# Fitting an antibody to a charged helix and its neighboring strand

The surface covered here has two characters: a helix rich in charged side chains, and beside it a largely hydrophobic strand. It belongs to a DUF2442 domain-containing protein from Hymenobacteraceae, and the binder is an antibody Fv, a heavy-chain and a light-chain variable domain.

Target sequence: MKFIVIPPAAKASSQYVRVESAQLVAPYTLAITFNTGETRTVDFGPFLRASHHPAVRAYLDEARFQEFEVVGGNLNWHDYDLIFPVADLYAGSIS

Starting design, heavy chain then light chain: VH: EVQLQESGPSLVKPSQTLSLTCSVTGDSVTSSSWSWIRKFPGNKLEYMGYINSSGRTYYHPSLKSRISITRDTSKNQHYLQLSSVTTEDTATYYCANISNAYWGEGTLVTVSA VL: DIVLTQSPATLSVTPGDSVSLSCRASQSVGLVLHWYQQKSHESPRLLIKYASERHSGIPSRFSGSGSGTDFTLSINSVETEDFGMYFCQQMYKKSRTFGGGTKLEIK

Folding the sequences together gives this model.
């Protein structure tokens, strides 16, 4: 018999990681909660201090850094002026 | 050492605009964010607002229609303007950096006829 | 608008006593809560930032704890220079509000 009853395909599981929320927990440091239920603590300070780009170094101003939003499953500063790949946030690979 | 100093009139009449200056030394007004806070009689503190390093502002909702915070980068100063004052605006006014680690000495402003 | 309620309004203690001051927020502010001391005729002085991080130069007898809505400032073995007003402040996102204060006074 060549016709095999295939069970309904499992709904495609989300295989992408999204940021669901983030909370400032120290200067330049966010506790980021992902759609996986996991939370990662990411310190952006080293990246900001190491940058030679004035637009990036502007975020050493704590007020500018605190103005992040979660938009479209990612962190977003001031309409994409500063943004990171979600995979890097999840891995903690900010450099 | 970062130092902040408030200056301006100590007496303002009702319905006038209160104008204060914060002079900053030891840091640049364009590299940081700067805030205004006031203390009412009876020891109540109110955060009035801030201006960030890009010149964008946040104001306490209760003051939003009357408050303006601006800066002059050439003088390394930032300013508070509060319009249409009443006696309820009598307070000691402080300028501070955004983290509130550095505060000015404060200036008492009395609103009285 | 996030309201911070500090209790008690007044604490009367003898130097050497240990005390705890409470700050309760009307909604979660995460860890973004700071503590200040203000003595008579002085500007406010930052003590604790982000609920538990002692600011530079602040004596180790000051400590903070809590998260979300319930926060505590502890002073272990109060010294004579510690008397004055204590305020909590939240800075969650763009919002900034102060609590009503606790007066620490000599018994």
């Amino acid at each position: 018999m060549k016709f095999i009853v295939i069970p309904p395909a499992a709904k495609a599981s989300s295989q992408y990681v999204r940021v669901e929320s983030a909370q400032l927990v120290a200067p330049y440091t966010l506790a980021i909660t992902f759609n996986t239920g996991e939370t990662r603590t990411v310190d952006f300070g080293p990246f900001l201090r190491a940058s030679h780009h004035p637009a990036v170094r502007a975020y050493l101003d704590e007020a500018r850094f605190q103005e992040f939003e979660v938009v479209g499953g990612n962190l977003n500063w001031h309409d994409y002026d500063l943004i990171f790949p979600v995979a890097d946030l999840y891995a903690g690979s900010i450099s | 050492e970062v130092q902040l100093q408030e200056s301006g009139p100590s007496l303002v009449k009702p319905s006038q605009t209160l104008s204060l200056t914060c002079s900053v030394t030891g840091d640049s007004v364009t590299s940081s964010s700067w805030s205004w806070i006031r203390k009412f009689p009876g020891n109540k503190l109110e955060y009035m607002g801030y201006i960030n390093s890009s010149g964008r502002t946040y104001y306490h909702p209760s003051l939003k229609s009357r408050i303006s915070i601006t800066r002059d980068t050439s003088k390394n100063q930032h300013y508070l303007q509060l319009s249409s004052v009443t006696t309820e605006d009598t307070a000691t006014y402080y300028c501070a950096n955004i983290s509130n680690a550095y505060w000015g000495e404060g200036t008492l402003v009395t609103v009285s006829a | 608008d996030i309201v911070l309620t500090q209790s008690p309004a007044t604490l009367s203690v003898t130097p050497g006593d240990s005390v705890s001051l409470s700050c309760r927020a009307s909604q979660s502010v995460g860890l973004v809560l700071h503590w200040y001391q203000q003595k008579s005729h002085e500007s406010p002085r930052l003590l604790i930032k982000y609920a538990s991080e002692r600011h530079s130069g602040i004596p180790s007898r000051f400590s903070g704890s809590g998260s979300g809505t319930d926060f505590t400032l502890s002073i272990n073995s109060v010294e004579t220079e510690d008397f004055g007003m204590y305020f909590c402040q939240q800075m969650y996102k763009k919002s900034r509000t102060f609590g009503g204060g606790t007066k620490l006074e000599i018994k």

Structures and outcomes alike come from computational modelling; they are plausible predictions that no experiment has checked.

Residues are numbered sequentially along each chain. In the starting model, the heavy chain sits mostly over the target's helix. Its Y50 lies against A63 and hydrogen-bonds to E67, N52 also reaches E67, S54 bonds to R64, and S33 and S53 both bond to D61. I98 rests on A63. The light chain covers the strand: L31 and V32 meet V25 and L24, while Y50 spans L24, V25, A26 and P27 and hydrogen-bonds to E62. Light-chain K94 and R96 reach E67 and Q66.

Each design below changes one or more residues of the current lead, the best design so far. An edit is carried forward only if its design replaces that lead.

## Light-chain Y50->I

This edit puts isoleucine in place of the tyrosine in CDR-L2. It is expected to reduce affinity greatly, so the starting design remains the current lead. Tyrosine lies along target residues L24 to P27 and hydrogen-bonds to E62. With isoleucine the model finds no placement it trusts, so new contacts cannot be read. A likely reason is that isoleucine stays greasy but lacks both the aromatic ring and the hydroxyl.

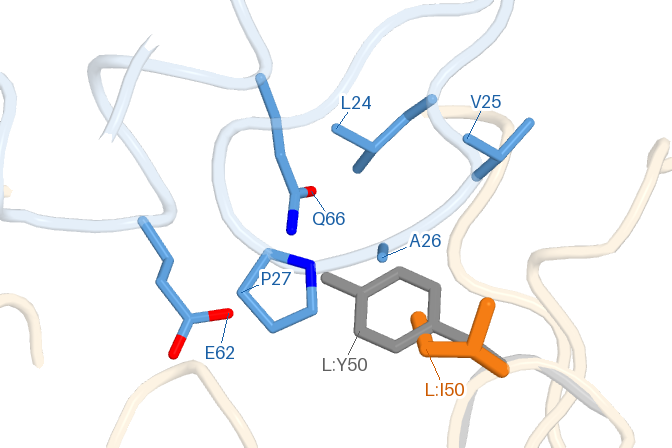
Light-chain Y50->I, with the old side chain in gray, the new one in orange and target residues L24, V25, A26, P27, E62 and Q66 in blue; the variant is laid onto the earlier pose. The close-ups each come from a single predicted structure, whose polar contacts are dashed; some don't hold up in repeat predictions, and the text doesn't count them.

## Heavy-chain S99->L

Here a small polar residue in CDR-H3 becomes a larger, nonpolar one. Predicted affinity is lower, and the lead is unchanged. The serine only grazes the target's E62, and the leucine variant has no reliably modelled position. Leucine probably suits this spot poorly because it offers bulk and grease beside an acidic side chain.

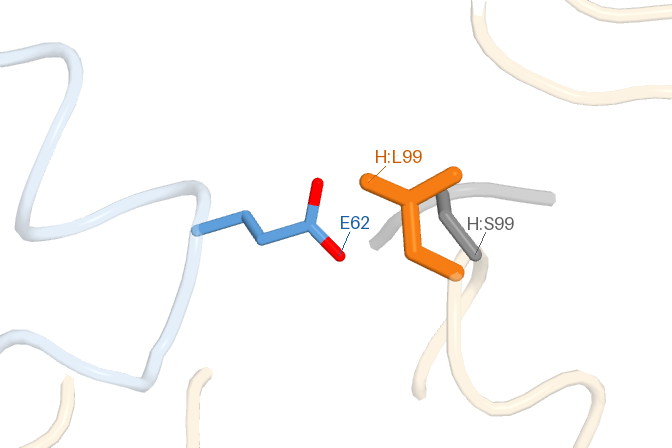
Heavy-chain S99->L beside target residue E62.

## Heavy-chain N100->Y / light-chain L31->V

One edit enlarges a CDR-H3 residue; the other trims a CDR-L1 residue. Together they leave computed binding about where it was, and neither is kept. Heavy-chain Y100 gains a hydrogen bond to the backbone of L60, where N100 had no lasting contact. Light-chain V31 still rests on V25, as leucine did. Elsewhere, heavy-chain Y58 now meets E67, but I98 leaves A63 and light-chain R96 loses its bond to Q66. Gains and losses may offset each other, though the pair cannot show what either edit does alone.

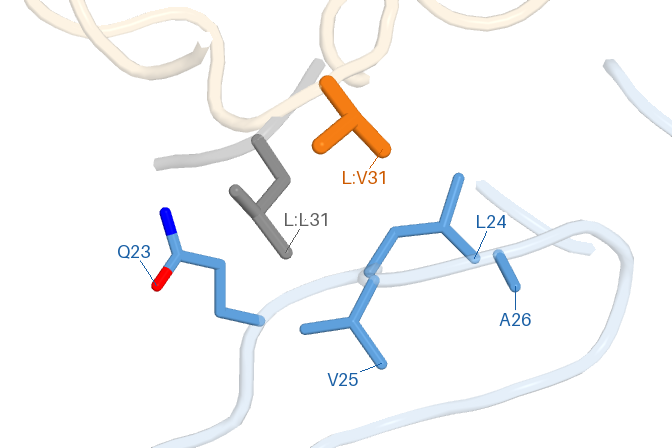
Light-chain L31->V near target residues Q23, L24, V25 and A26.

## Heavy-chain R56->W / light-chain G30->K

The first edit swaps a positive charge for a large aromatic ring in CDR-H2; the second adds a positive charge to CDR-L1. The pair is expected to hurt badly, and the lead stays as it was. Both original residues sit at the margin of the interface, R56 near H78 and G30 near Q23. The changed design has no dependable pose, so the contacts do not explain the drop or divide it between the edits.

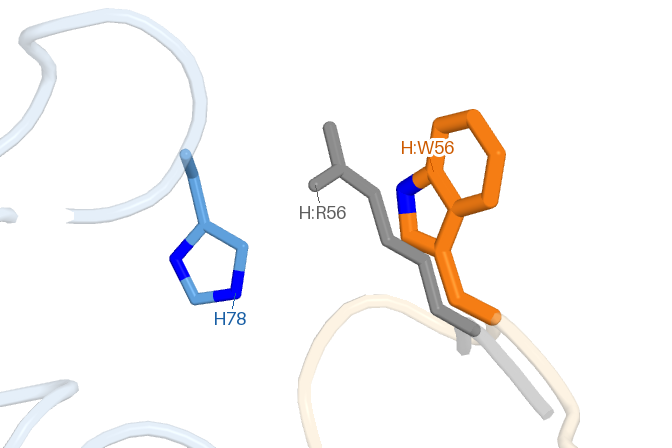
Heavy-chain R56->W near target residue H78, with the variant laid onto the earlier pose.

## Heavy-chain S32->E

This edit introduces a negative charge in CDR-H1, facing the acidic D61 of the target. Even so, predicted affinity hardly moves, and the edit is not carried forward. Serine and glutamate alike make only slight contact with D61. The charge probably matters little because the side chain is not firmly engaged there.

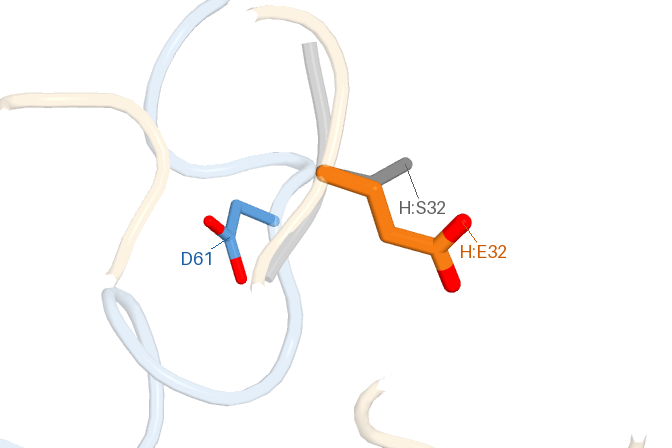
Heavy-chain S32->E near target residue D61.

## Light-chain M91->S

A long, nonpolar CDR-L3 side chain becomes a short, polar one. Computed binding goes up, and this design becomes the current lead, carrying S91 forward. Methionine merely brushed Q66; at S91 the binder's own backbone hydrogen-bonds to Q66. Nearby, the backbone of L31 pairs with that of V25, V32 reaches V25, and Y92 settles on Q23. Some older contacts go, including heavy-chain S53 resting on D61 and light-chain Y50 touching L24. The smaller side chain may let the loop come closer, which would fit a gain made through backbone rather than hydroxyl.

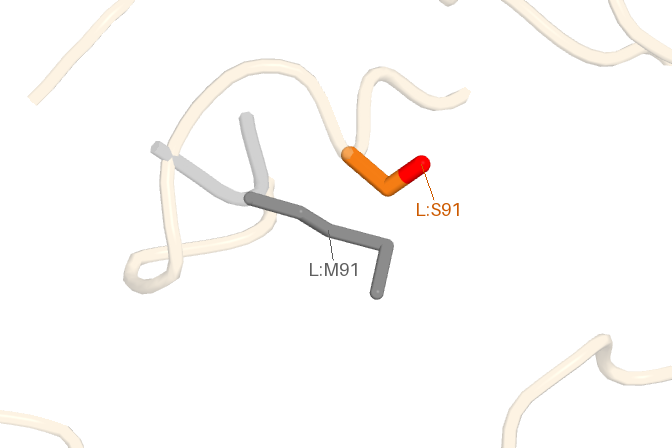
Light-chain M91->S, where no target residue is close enough to be drawn.

## Heavy-chain S33->A

This edit removes a single hydroxyl from CDR-H1. It is expected to reduce affinity, and the lead with light-chain S91 stands. Serine hydrogen-bonds to D61 through both its backbone and its side chain. Alanine instead lies against E67 and bonds to it through its backbone, leaving D61 without either bond. Losing the polar side chain beside an acidic residue is the likely cost.

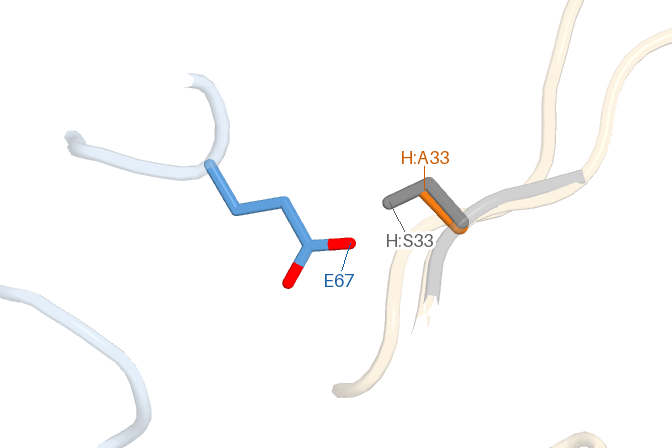
Heavy-chain S33->A near target residue E67, with the old binder laid onto the new pose.

## Heavy-chain I98->L

One branched hydrophobic residue replaces another of the same size in CDR-H3. The prediction is essentially level with the lead, which is retained. Leucine loses isoleucine's hold on A63, and the surroundings shift: the S33 and S53 side-chain bonds to D61 disappear, while N52 meets E67 and R56 forms a salt bridge with E69. The new contacts may compensate for the old ones.

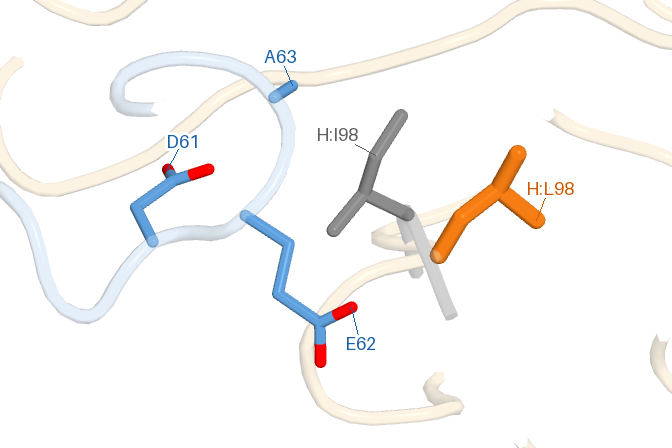
Heavy-chain I98->L near target residues D61, E62 and A63.

## Heavy-chain S32->I / heavy-chain Y50->S / light-chain Y50->E

Three edits arrive together: a greasier CDR-H1 residue, a much smaller CDR-H2 residue and an acidic CDR-L2 residue. Predicted affinity is far lower, and none is kept. Heavy-chain Y50 had covered A63 and bonded to E67, while light-chain Y50 lay on A26 and P27. Both aromatic rings are removed at once, a plausible cause of the loss. No trustworthy pose emerges, however, and the three effects cannot be separated.

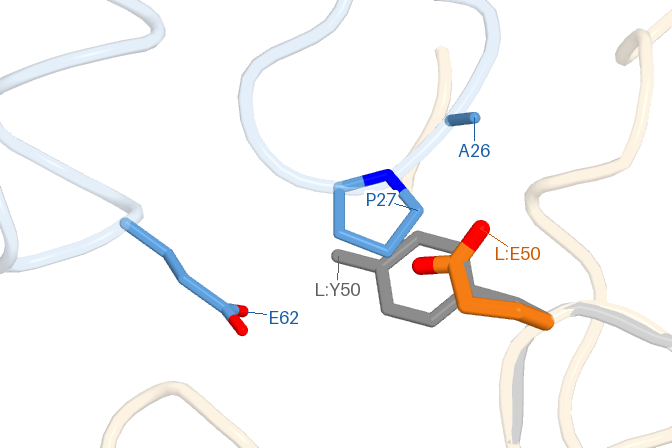
Light-chain Y50->E near target residues A26, P27 and E62, with the variant laid onto the earlier pose.

## Heavy-chain S54->Q / light-chain Y50->Q / light-chain Y92->K

These edits lengthen a polar CDR-H2 residue, replace the CDR-L2 tyrosine with a polar chain and place a positive charge in CDR-L3. The combination is expected to hurt severely, so the lead does not change. In that lead, S54 bonds to R64, light-chain Y50 covers A26 and P27, and Y92 rests on Q23 while its backbone bonds to Q23 and Q66. Glutamine at light-chain 50 lacks an aromatic ring, which may contribute, but the model settles on no clear arrangement and the blame stays shared.

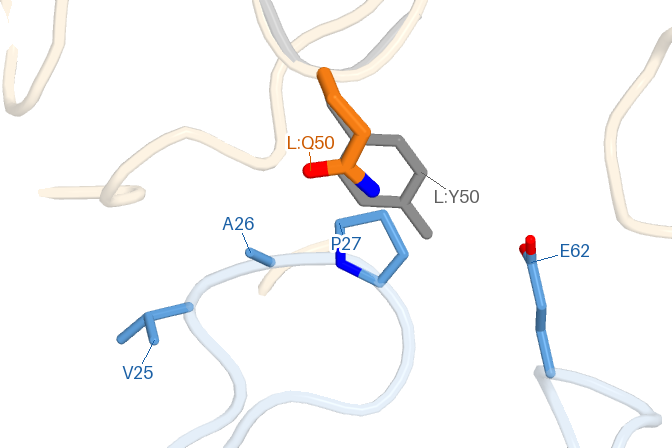
Light-chain Y50->Q near target residues V25, A26, P27 and E62, with the variant laid onto the earlier pose.

## Heavy-chain N52->T / light-chain Y92->D

The first edit shortens a CDR-H2 side chain, and the second trades an aromatic CDR-L3 residue for an acid. Computed binding falls sharply; the lead keeps N52 and Y92. N52 hydrogen-bonds to E67, and the Y92 ring lies on Q23. Aspartate cannot replace that ring's broad surface, one possible reason for the fall. Without a reliable pose, the share owed to each edit is unknown.

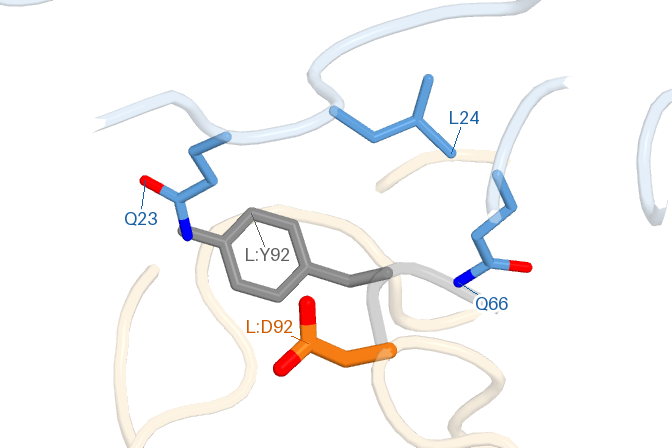
Light-chain Y92->D near target residues Q23, L24 and Q66.

## Light-chain Y50->V

Valine now stands alone as the change in CDR-L2. It is expected to reduce affinity by a large margin, and tyrosine remains in the lead. The tyrosine covers A26 and P27; the valine design yields no placement worth reading in detail. As with isoleucine, a small aliphatic side chain supplies neither the ring nor the hydroxyl, so hydrophobic character alone seems insufficient.

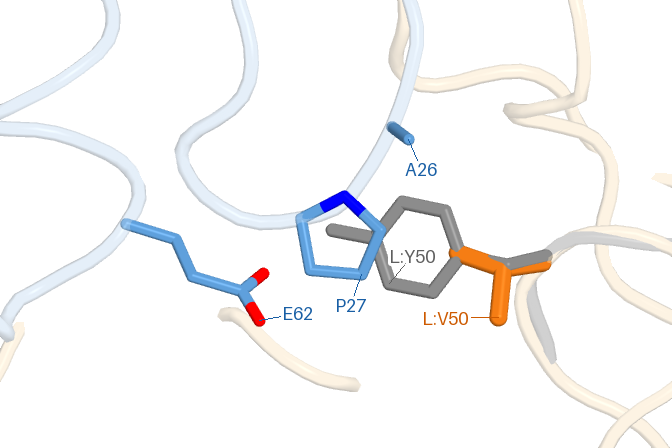
Light-chain Y50->V near target residues A26, P27 and E62, with the variant laid onto the earlier pose.

## Heavy-chain S54->I / heavy-chain R56->S / light-chain Y92->E

This design makes one CDR-H2 position greasy, removes a positive charge from another and puts an acid in CDR-L3. Predicted affinity is lower, and the lead holds. The binder also adopts a different pose. I54 lies on V25 instead of bonding to R64, S56 no longer meets H78, and E92 loses every contact Y92 made with Q23 and Q66. Lost polar contacts probably contribute, but the shifted pose prevents assigning the result to one edit.

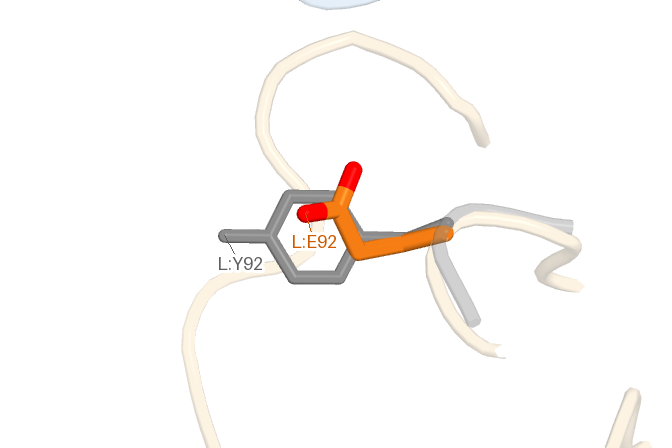
Light-chain Y92->E, with the old binder laid onto the new pose and no target residue close enough to be drawn.

## Heavy-chain S53->N / heavy-chain A101->G

A CDR-H2 serine becomes the larger, still polar asparagine, and a CDR-H3 alanine becomes glycine. The pair is expected to enhance affinity, so both edits enter the current lead alongside light-chain S91. S53 had bonded to D61 through side chain and backbone. The N53 side chain now bonds to R64 and to the backbone of A58, and it also rests on D61. Asparagine's longer polar side chain may explain this wider reach. Position 101 makes no lasting contact before or after, so its contribution remains unresolved.

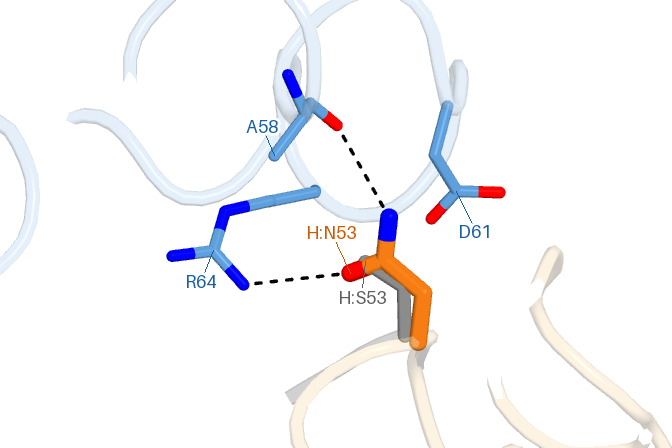
Heavy-chain S53->N near target residues A58, D61 and R64.

## Heavy-chain S31->G

Here a CDR-H1 serine loses its side chain. The model predicts practically no change, and S31 stays. Neither residue makes a lasting contact with the target, so there was little at the interface to lose.

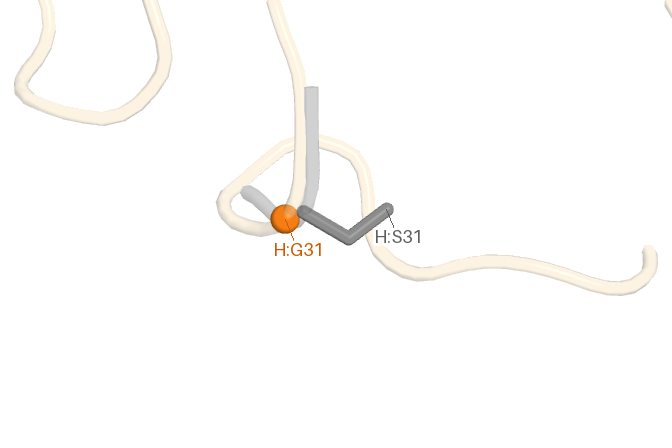
Heavy-chain S31->G, where no target residue is close enough to be drawn.

## Heavy-chain S54->T / heavy-chain S99->T / light-chain Y92->S

Two heavy-chain serines each gain a methyl group, and the CDR-L3 tyrosine becomes a small polar residue. Computed binding goes up, and all three edits join the lead. T54 keeps the bond to R64 and also lies against it; T99 now rests on E62. The S92 side chain bonds to Q23 and to the backbone of L24, while its backbone keeps the bond to Q66. The losses include light-chain K49's salt bridge with E62. Small residues that remain polar appear to suit these places, though the gain belongs to the trio.

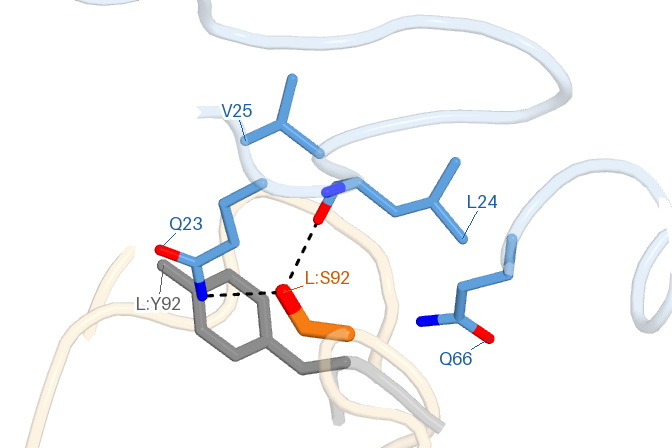
Light-chain Y92->S near target residues Q23, L24, V25 and Q66.

## Heavy-chain S33->H / heavy-chain T54->W

Both edits install larger, aromatic side chains on the heavy chain. Predicted affinity is lower despite several new contacts, and the lead is unchanged. H33 gives up the bond to D61 for A63 and E67. W54 spreads over Y59, R64, E67 and H78 and bonds to H78, but the bond to R64 goes. N53 also loses its bonds to A58 and D61. Bulk may disturb the polar network, but the contacts alone do not settle why the result is worse.

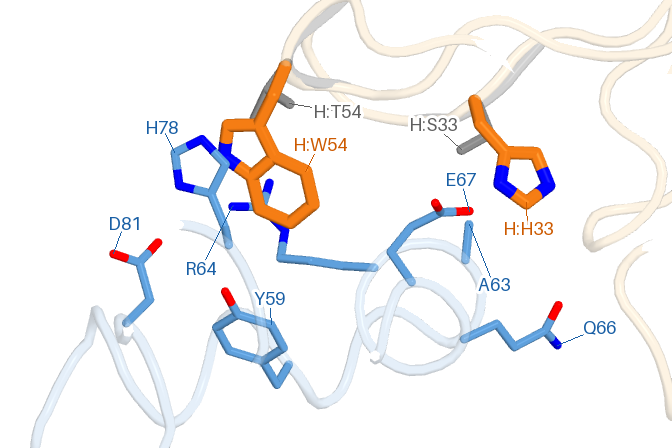
Heavy-chain S33->H and T54->W near target residues Y59, A63, R64, Q66, E67, H78 and D81, with the old binder laid onto the new pose.

## Heavy-chain T99->L / light-chain S92->D

The last design puts leucine in CDR-H3 and aspartate in CDR-L3. It is expected to reduce affinity strongly, and neither edit is accepted. T99 rests on E62, and S92 holds Q23, L24 and Q66. Leucine gives up polarity beside E62, while aspartate adds charge where a neutral residue had bonded. Either could hurt, but no dependable pose shows which matters more.

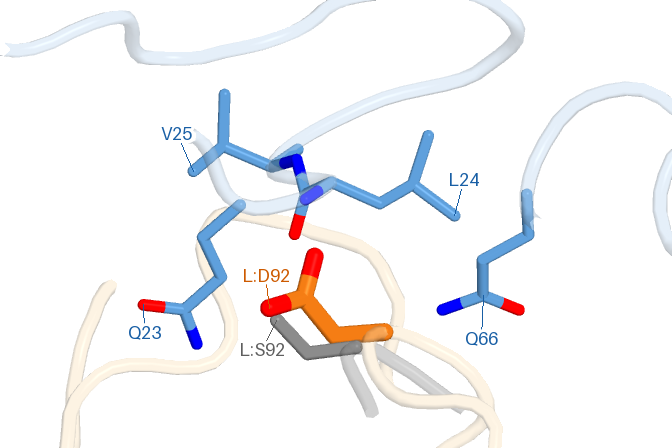
Light-chain S92->D near target residues Q23, L24, V25 and Q66, with the variant laid onto the earlier pose.

## The final design

The best design is therefore the lead formed by heavy-chain S54->T / S99->T and light-chain Y92->S, which also carries light-chain M91->S and heavy-chain S53->N / A101->G. Its predicted affinity is far higher than the starting design's, although its modelled interface earns only moderate confidence.

Final design, heavy chain then light chain: VH: EVQLQESGPSLVKPSQTLSLTCSVTGDSVTSSSWSWIRKFPGNKLEYMGYINNTGRTYYHPSLKSRISITRDTSKNQHYLQLSSVTTEDTATYYCANITNGYWGEGTLVTVSA VL: DIVLTQSPATLSVTPGDSVSLSCRASQSVGLVLHWYQQKSHESPRLLIKYASERHSGIPSRFSGSGSGTDFTLSINSVETEDFGMYFCQQSSKKSRTFGGGTKLEIK

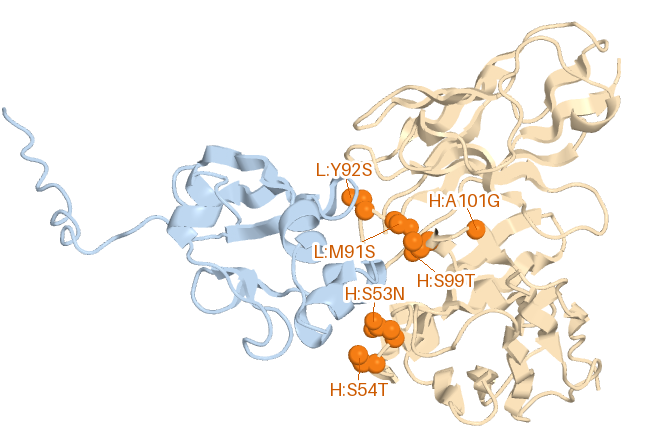
The whole final complex, with the target in pale blue, the binder in pale orange and the side chains that differ from the start as orange spheres.

## What this target wants from a binder

The predictions favor a light chain that keeps tyrosine at position 50, against A26 and P27 and within reach of E62. Isoleucine and valine each fail there alone, and glutamate and glutamine appear only in failing combinations. At light-chain 91, the short serine is preferred to methionine. At 92, serine belongs to a successful trio, while aspartate and glutamate occur only in weaker designs; acids there look unwise, though other edits always accompanied them.

Over the helix, the heavy chain is predicted to do best with modest polar side chains. S33 is favored over alanine near D61, although the I98->L design loses its side-chain bond without a clear penalty. N53 and T54 address A58, D61 and R64, and both come from improved combinations. At 99, threonine beside E62 looks suitable and leucine does not. Heavy-chain Y50, N52 and R56 also contact the helix or H78, and every design that replaced one was predicted to be worse, but never in isolation.

Heavy-chain positions 31, 32 and 98 tolerate the single changes S31->G, S32->E and I98->L. The broader lesson is to match this surface's polarity and keep the light-chain tyrosine, rather than simply add bulk: the tryptophan at 54 made more contacts in a design still expected to bind less well.